Biochemist: The target is the NrtR DNA-binding winged helix domain-containing protein from Iodobacter.

Target sequence: MMPIFCLPERFTIAQLKSVTEAIIEKPVQRKSLMHRIEVSSIFNISDEKISSGGRLAQLYSLKPGADLMNFERNLSS

Starting antibody Fv: VH: QVQLQESGGDLVKPGGSLRLSCAASGFTFSSYYMNWVRQAPGKGLEWLSSISEDGSYINYADSVKGRFTISRDNAKNSLYLQMNSLRAEDTAVYYCARLRGPEPGDDEFEYWGQGTLVTVSS VL: QSALTQPPSASGSPGQSVTISCTGTSSDILVYFTVSWYQQHPGKAPKLMIYENSERPSGVPDRFSGSKSGNTASLTVSGLQAEDEADYFCSSARIYTGYVFGGGTKLTVL

Here is the predicted structure of the unmutated complex.
Amino acid sequence: MMPIFCLPERFTIAQLKSVTEAIIEKPVQRKSLMHRIEVSSIFNISDEKISSGGRLAQLYSLKPGADLMNFERNLSS
Amino acid sequence: QVQLQESGGDLVKPGGSLRLSCAASGFTFSSYYMNWVRQAPGKGLEWLSSISEDGSYINYADSVKGRFTISRDNAKNSLYLQMNSLRAEDTAVYYCARLRGPEPGDDEFEYWGQGTLVTVSS
Amino acid sequence: QSALTQPPSASGSPGQSVTISCTGTSSDILVYFTVSWYQQHPGKAPKLMIYENSERPSGVPDRFSGSKSGNTASLTVSGLQAEDEADYFCSSARIYTGYVFGGGTKLTVL
């Protein structure tokens, strides 16, 4: 079962990595994911940060109309 | 290379106080979040607290919030844990630990000290 | 408050493979979080064996492998050796509540 509906509206890099790996069924390197986020233009960087583990972590969101499935399919290629 | 060395563990009575230290070397101390993790004898690991690079962001586990205070001195490459109102359940080996890297997502404890034993007993 | 659930013990003979599970709960679902694994020999500090579900730090042999499927993470130790006898803990960074560790699994080499 693909957990496409499990990603929250705002999310950390770790959450995006975990959900993406479940969808494409392949490991994804966090640094590669960060680079793809920067070049893809489908994500917003939130002004808000969240506690993840003991660390303050950046939150991201999808822009309106963004195609997360297409983004994730392109990672698997 | 990376080295962490805890000190200050002792036998104390319930209600007492103790200050732990951790000396760091082999890395740029001021670039990393630092952490305390403890382990009661024969038990699992429990994260206690984290402190950011410049000390501006601090988190505590609920079990120690209000009783323990984490601090750091970057000029001395040192991490501290002030423990007040100690209880029998605080008996444990206390580790200082550094995460795998300085970047978000490097949230694994790759470097640990040897631990220092705190015993809280009447 | 829910913790990561591990079996308390596991065992295998030299040369065999053993898999240790780490399961989240309905309130602590691992789909959103990466899992790491630590090995701890008696009297020693924990050693990081697996991070980000399946990655190995430098110096960890490739007979240690990690995976995650749904709400369960797994550590597999293949080609079991006597020095693999230790406690193994899974861990995950959580939102707002810090780092969570599983209760640990004592691996015995028979």
């Amino acid at each position: 079962m693909m957990p496409i509906f499990c990603l929250p509206e705002r999310f950390t890099i770790a959450q995006l990595k975990s959900v993406t790996e479940a969808i494409i069924e392949k490991p994804v390197q966090r640094k590669s994911l960060m680079h793809r986020i920067e070049v893809s233009s489908i994500f917003n960087i939130s002004d808000e940060k969240i506690s993840s583990g003991g660390r303050l972590a950046q939150l991201y969101s999808l822009k309106p109309g963004a195609d997360l499935m297409n983004f994730e399919r392109n990672l698997s290629s | 290379q990376v080295q962490l060395q805890e000190s200050g563990g002792d036998l104390v009575k319930p209600g007492g106080s103790l200050r732990l230290s951790c000396a760091a070397s082999g890395f740029t101390f001021s670039s990393y979040y630092m952490n305390w993790v403890r382990q009661a004898p024969g038990k699992g690991l429990e994260w206690l607290s984290s402190i950011s690079e410049d000390g501006s962001y601090i988190n505590y586990a609920d079990s120690v919030k209000g009783r323990f205070t984490i601090s750091r001195d970057n000029a001395k490459n040192s991490l501290y844990l002030q423990m007040n109102s100690l209880r029998a359940e605080d008996t444990a080996v206390y580790y200082c630990a550094r995460l795998r890297g300085p970047e978000p997502g490097d949230d694994e404890f790759e470097y640990w000290g040897q631990g220092t034993l705190v015993t809280v007993s009447s | 408050q829910s913790a990561l659930t591990q079996p308390p013990s596991a065992s295998g003979s030299p040369g065999q493979s053993v898999t240790i599970s780490c399961t989240g709960t309905s309130s602590d679902i691992l789909v959103y979080f990466t899992v790491s694994w630590y090995q701890q020999h008696p009297g020693k500090a924990p050693k990081l064996m697996i991070y980000e579900n399946s990655e190995r730090p430098s110096g960890v042999p490739d007979r240690f492998s990690g995976s995650k499927s749904g709400n369960t993470a797994s550590l597999t130790v293949s080609g079991l050796q006597a020095e693999d006898e230790a406690d193994y803990f899974c861990s995950s960074a959580r939102i707002y509540t810090g780092y969570v560790f599983g209760g640990g699994t004592k691996l015995t080499v028979l």

All structures and binding effects discussed here are predicted, not measured.

Numbering each chain sequentially, with H: and L: marking the antibody's heavy and light chains and target residues unprefixed, what does L:Y32V/L:F33Y do?

Structural biologist: Computed binding goes up, and this mutant becomes the parent. In CDR-L1, L:V32 gives up tyrosine's hydrogen bond to the C6 backbone and its contact with P8, but nestles against C6, Q15 and V19. L:Y33 keeps a backbone hydrogen bond to S18, and L:V31 gains contact with C6. This pair alone cannot tell us which mutation helps.

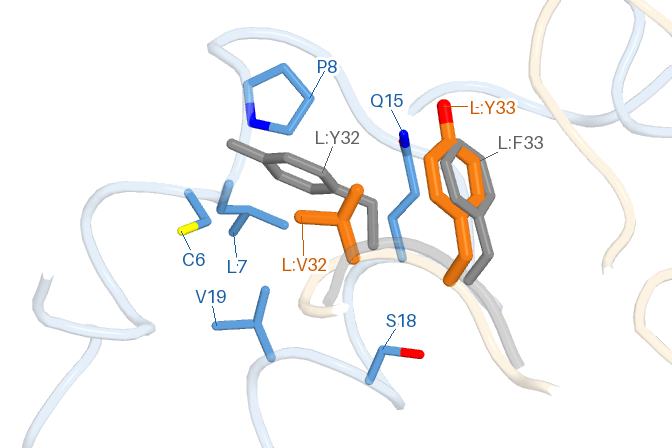
L:Y32V/L:F33Y near C6, Q15, S18 and V19, with old side chains gray, new ones orange and target residues blue. Only one of the repeated predictions is pictured each time, with dashes for its possible hydrogen bonds; the text counts only contacts that most of the models share.

Biochemist: What about L:V31A/L:V32Y?

Structural biologist: It is predicted to diminish binding. Alanine loses the packing against P3 and C6, while the restored tyrosine regains its hydrogen bond but packs only against V19. The two valines probably fit this helical surface more snugly, and both stay.

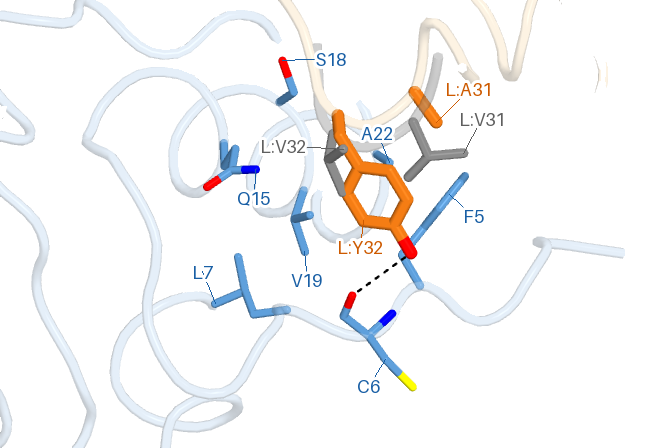
L:V31A/L:V32Y near F5, C6, Q15 and V19.

Biochemist: And H:L99M, in CDR-H3?

Structural biologist: Computed binding hardly moves, so leucine stays. Methionine reaches G54 as well as R55, but two hydrogen bonds to the G54 backbone disappear, perhaps offsetting the gain.

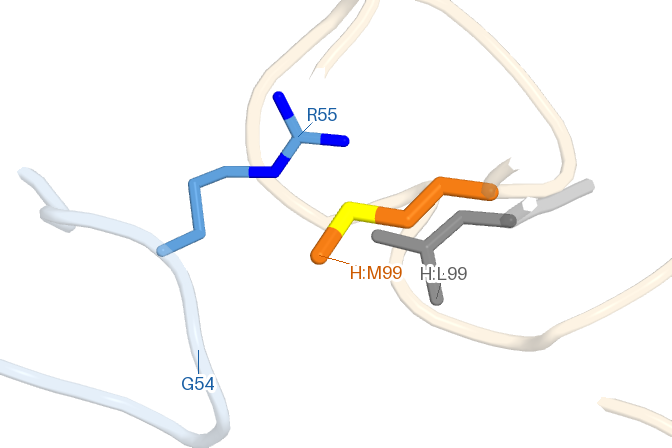
H:L99M beside G54 and R55.

Biochemist: What happens with H:Y57F?

Structural biologist: Predicted binding is about the same, and the parent stands. Either ring in CDR-H2 rests against R55 and L56, suggesting that the hydroxyl adds little.

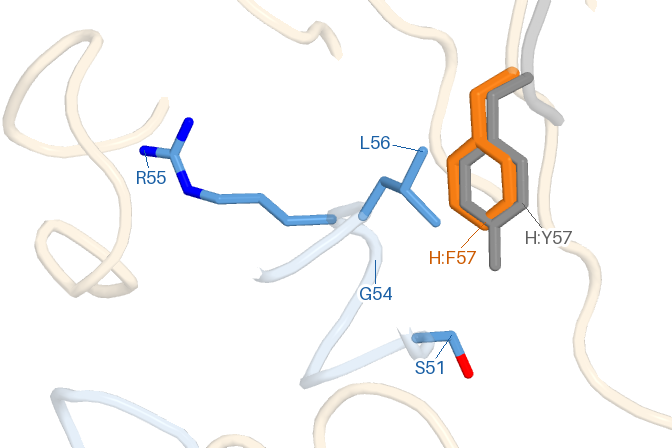
H:Y57F beside R55 and L56.

Biochemist: How does H:E103Y fare?

Structural biologist: It leaves computed binding essentially unchanged and is not kept. This CDR-H3 residue hydrogen-bonds to R55 through its backbone, which tyrosine does too.

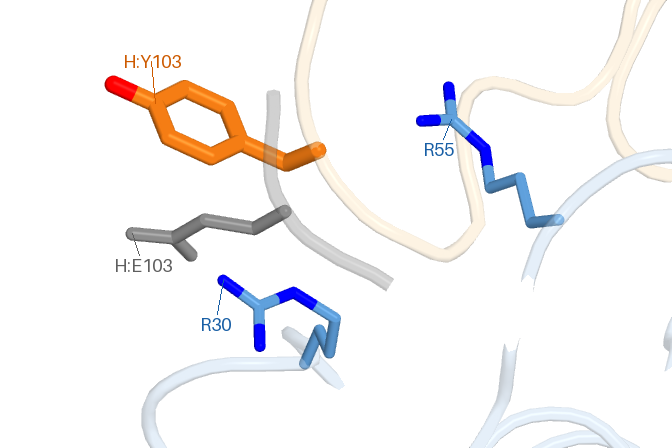
H:E103Y with R30 and R55.

Biochemist: What about L:G98K, in CDR-L3?

Structural biologist: Computed binding goes down sharply. Glycine just grazes G53 and G54, and with lysine the antibody cannot be placed reliably on the target. There may be no room for a side chain.

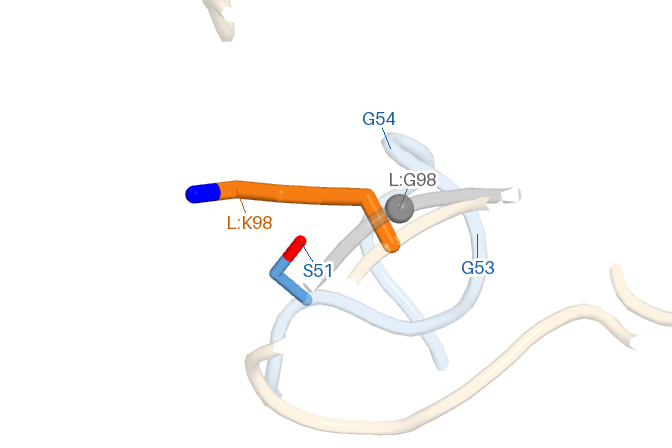
L:G98K near S51, G53 and G54.

Biochemist: And H:D106G/L:G98T?

Structural biologist: The pair is predicted to diminish binding greatly, and no dependable complex emerges. It removes the H:D106 carboxylate that pairs with R30 and again replaces L:G98. Either could be responsible.

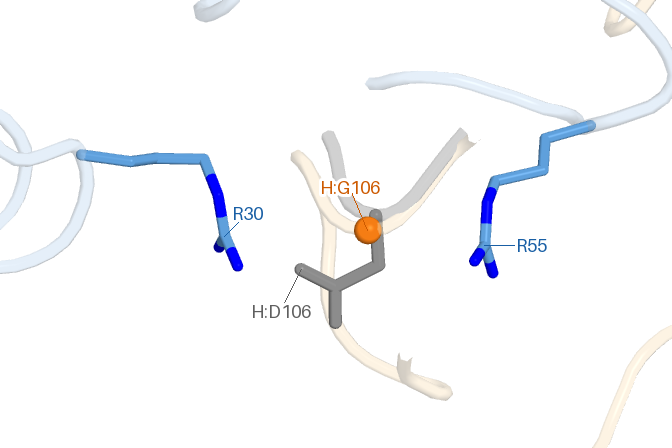
H:D106G near R30 and R55, with the mutant laid onto the parent's pose.

Biochemist: What does L:Y99L do?

Structural biologist: Computed binding goes far down. The CDR-L3 tyrosine covers G53 and G54 and hydrogen-bonds to the G54 backbone, whereas leucine retains only the G53 contact. Glycines leave their backbone exposed, which probably suits a flat ring with a polar tip.

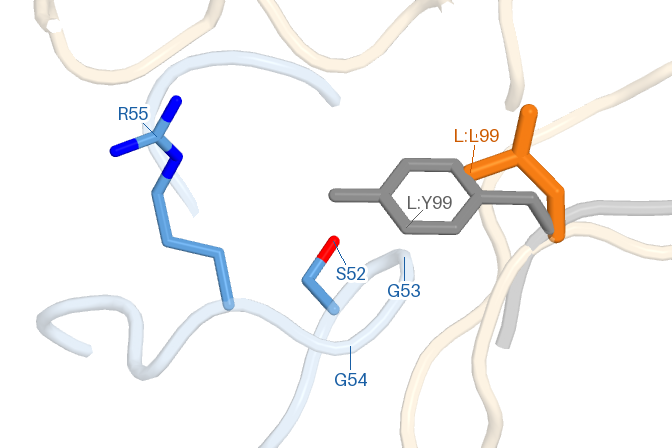
L:Y99L beside G53 and G54.

Biochemist: How about L:G98H?

Structural biologist: Histidine is predicted to diminish binding severely, and the parent stays. Glycine's light contact with G53 and G54 gives way to an uncertain binding mode, as with lysine. The loop seems to need glycine's small size or backbone freedom.

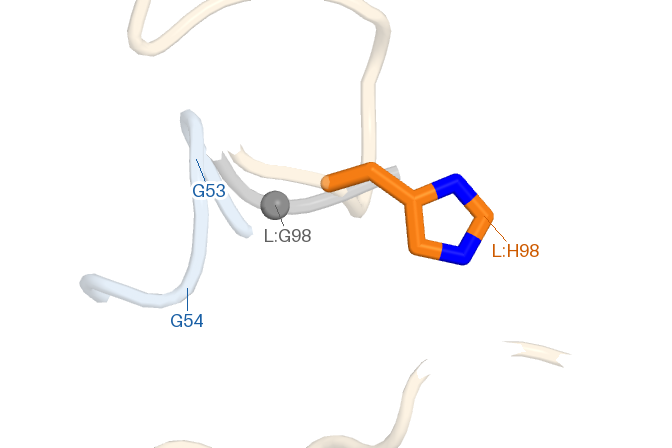
L:G98H beside G53 and G54.

Biochemist: And H:P104E, in CDR-H3?

Structural biologist: It is predicted to boost binding and joins the parent. Glutamate preserves proline's backbone hydrogen bond to R30, adds packing against I13 and A57, and hydrogen-bonds to the Q58 backbone. Its longer reach apparently outweighs a lost backbone bond from H:D106 to R55.

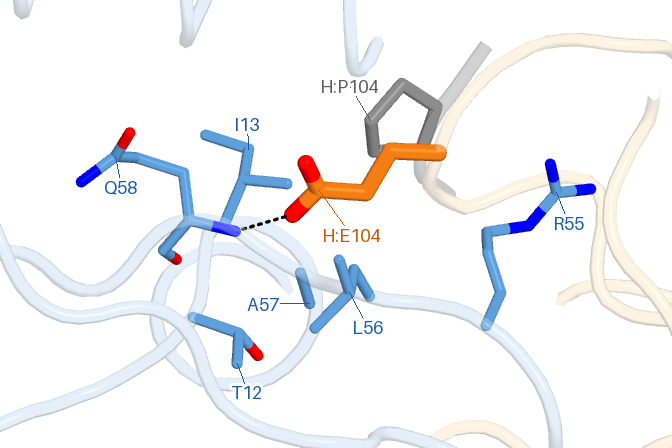
H:P104E near I13, A57 and Q58.

Biochemist: What comes of L:R94G?

Structural biologist: Computed binding goes down, so arginine stays. The backbone hydrogen bond to G53 survives, but elsewhere H:E104 loses I13 and Q58, even as other hydrogen bonds form. Glycine may loosen CDR-L3, though the local contacts do not explain the drop.

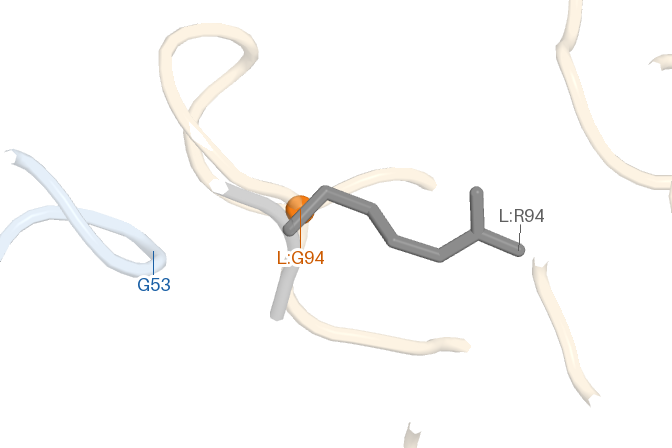
L:R94G beside G53.

Biochemist: What about H:Y33F/H:D107R?

Structural biologist: Computed binding goes down steeply, with no trustworthy placement of the antibody. In the parent, H:Y33 hydrogen-bonds to the L56 backbone and H:D107 forms a salt bridge with R55. The mutant removes the hydroxyl and puts a positive charge near R55, and both could hurt.

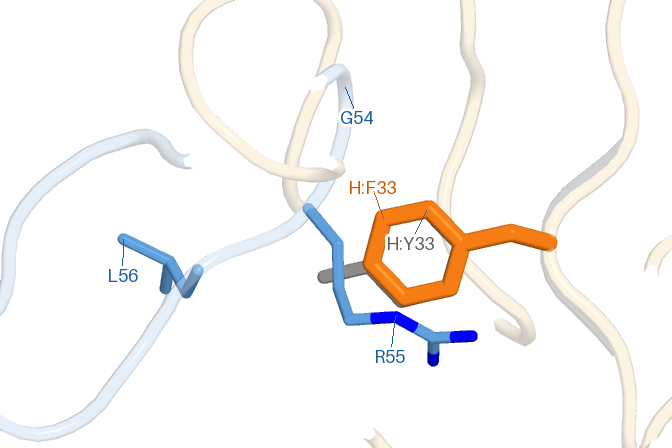
H:Y33F near G54, R55 and L56, with the mutant laid onto the parent's pose.

Biochemist: And H:Y33S by itself?

Structural biologist: That is predicted to diminish binding greatly. The CDR-H1 tyrosine lies against G54 and R55 while bonding to L56, but serine only brushes R55. A hydroxyl evidently needs the ring's reach and surface here.

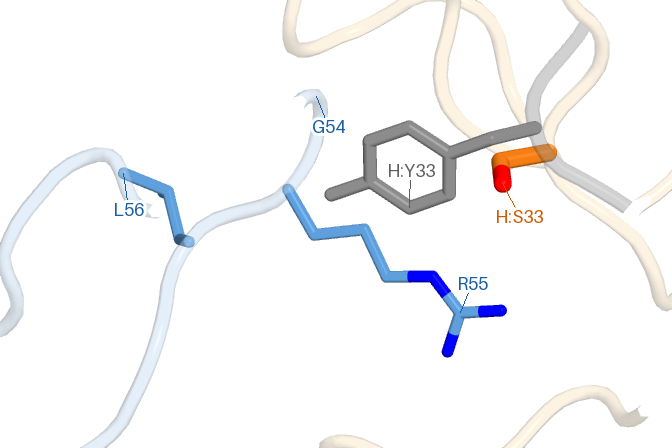
H:Y33S with G54, R55 and L56.

Biochemist: What does the reversion L:Y33F do?

Structural biologist: Computed binding goes down, which supports keeping tyrosine in its own right. Both rings make only glancing contact near S18, so direct contacts offer little explanation. The effect may be indirect, since L:V31 loses P3 and H:E104 loses I13.

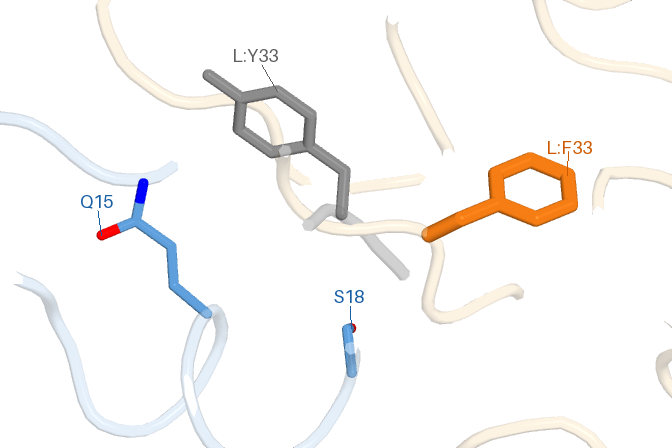
L:Y33F near Q15 and S18.

Biochemist: How does H:D107W/L:E52D fare?

Structural biologist: Computed binding goes down heavily, and the complex cannot be modelled with confidence. Tryptophan cannot replace the salt bridge to R55, and the shorter aspartate in CDR-L2 may struggle to reach L:E52's partners, K17 and R30. Their effects cannot be separated, and neither is kept.

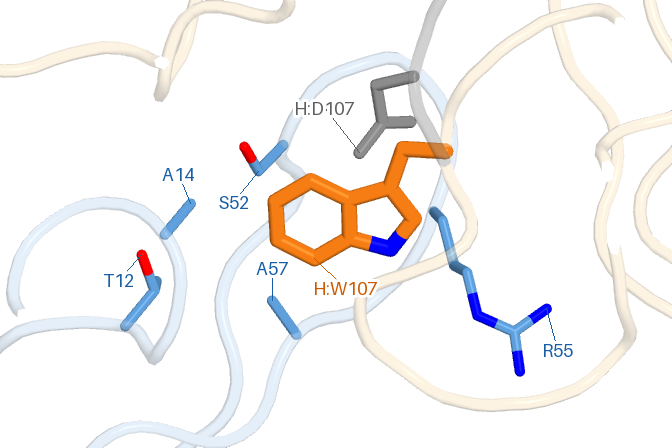
H:D107W near A14, R55 and A57.

Biochemist: What about L:T34Y?

Structural biologist: Computed binding goes up, making this the parent. Threonine scarcely reaches A14 and S18. Tyrosine lies along K17, S18 and E21, hydrogen-bonding to both charged residues and the S18 backbone, so its length and hydroxyl seem well suited to this polar helix face. Meanwhile, H:E104 trades I13 and Q58 for T12 and A14, and H:R100 no longer sits near the like-charged R30.

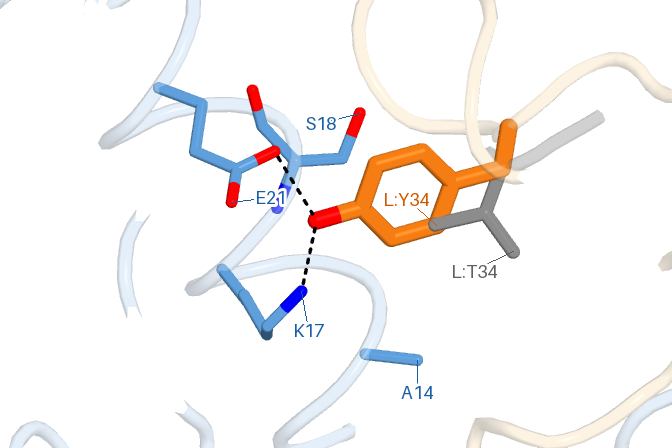
L:T34Y with A14, K17, S18 and E21.

Biochemist: And H:E104Y/L:I29W?

Structural biologist: Together they are predicted to diminish binding, so the parent stands. H:E104 hydrogen-bonds to T12 and the A14 backbone and forms a salt bridge with R30, whereas tyrosine merely skims R30. L:I29 hardly meets C6, and tryptophan finds no lasting contact. Losing glutamate is the likelier cause, though it is not isolated.

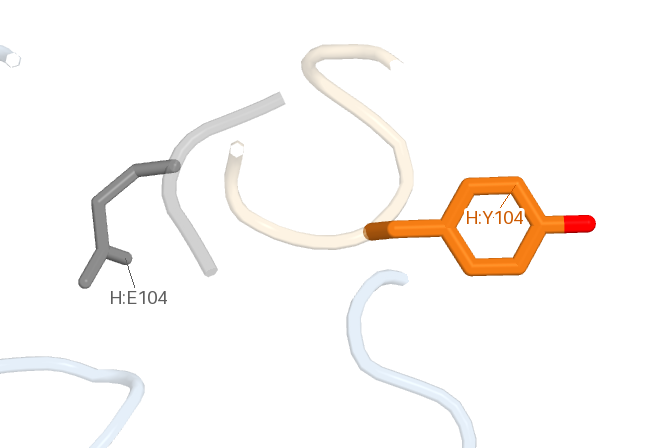
H:E104Y, with the parent laid onto the mutant's pose and no target residue close enough to draw.

Biochemist: What does L:R94K do?

Structural biologist: Predicted binding holds about level, and arginine is retained. Lysine makes the same backbone bond to G53. Since glycine also does but fares worse, a long or positive side chain may help support the loop.

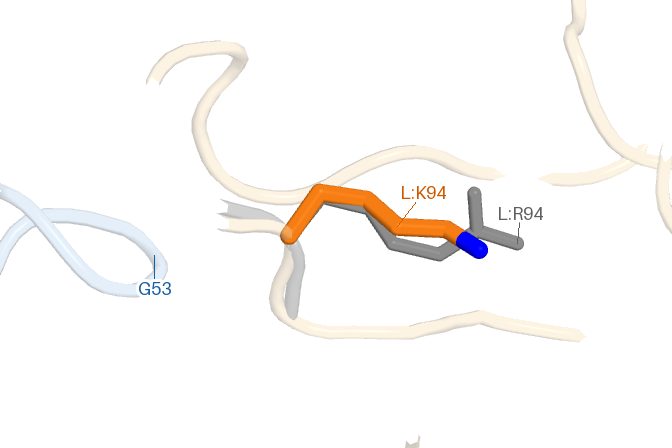
L:R94K beside G53.

Biochemist: Which design is best overall?

Structural biologist: The one carrying H:P104E/L:Y32V/L:F33Y/L:T34Y. Its computed binding is far above the starting antibody's, and its interface is predicted with confidence.

Final sequence: VH: QVQLQESGGDLVKPGGSLRLSCAASGFTFSSYYMNWVRQAPGKGLEWLSSISEDGSYINYADSVKGRFTISRDNAKNSLYLQMNSLRAEDTAVYYCARLRGPEEGDDEFEYWGQGTLVTVSS VL: QSALTQPPSASGSPGQSVTISCTGTSSDILVVYYVSWYQQHPGKAPKLMIYENSERPSGVPDRFSGSKSGNTASLTVSGLQAEDEADYFCSSARIYTGYVFGGGTKLTVL

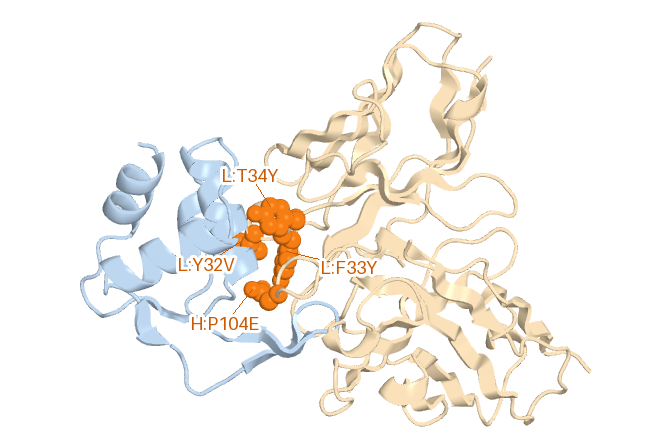
The whole final complex, with the target pale blue, the antibody pale orange and side chains that differ from the start as orange spheres.

Biochemist: So what does this target want from a binder?

Structural biologist: The predictions favor gripping two surfaces. Along the stretch from I50 to A57, they favor tyrosines at H:Y33 and L:Y99 that cover the glycine turn and bond to exposed backbone, an aromatic ring at H:Y57, and glycine at L:G98. On the helical surface, they favor compact hydrophobic side chains at L:V31 and L:V32, tyrosine at L:Y33, and L:Y34 reaching K17 and E21.

Acidic residues complement the target's basic ones, with H:D107 facing R55, H:E104 facing R30 and L:E52 facing K17, although only H:E104 has support from a single mutation. The predictions argue against adding a side chain at L:G98, shrinking the tyrosines over the turn, putting glycine at L:R94, or making combinations that disrupt those salt bridges.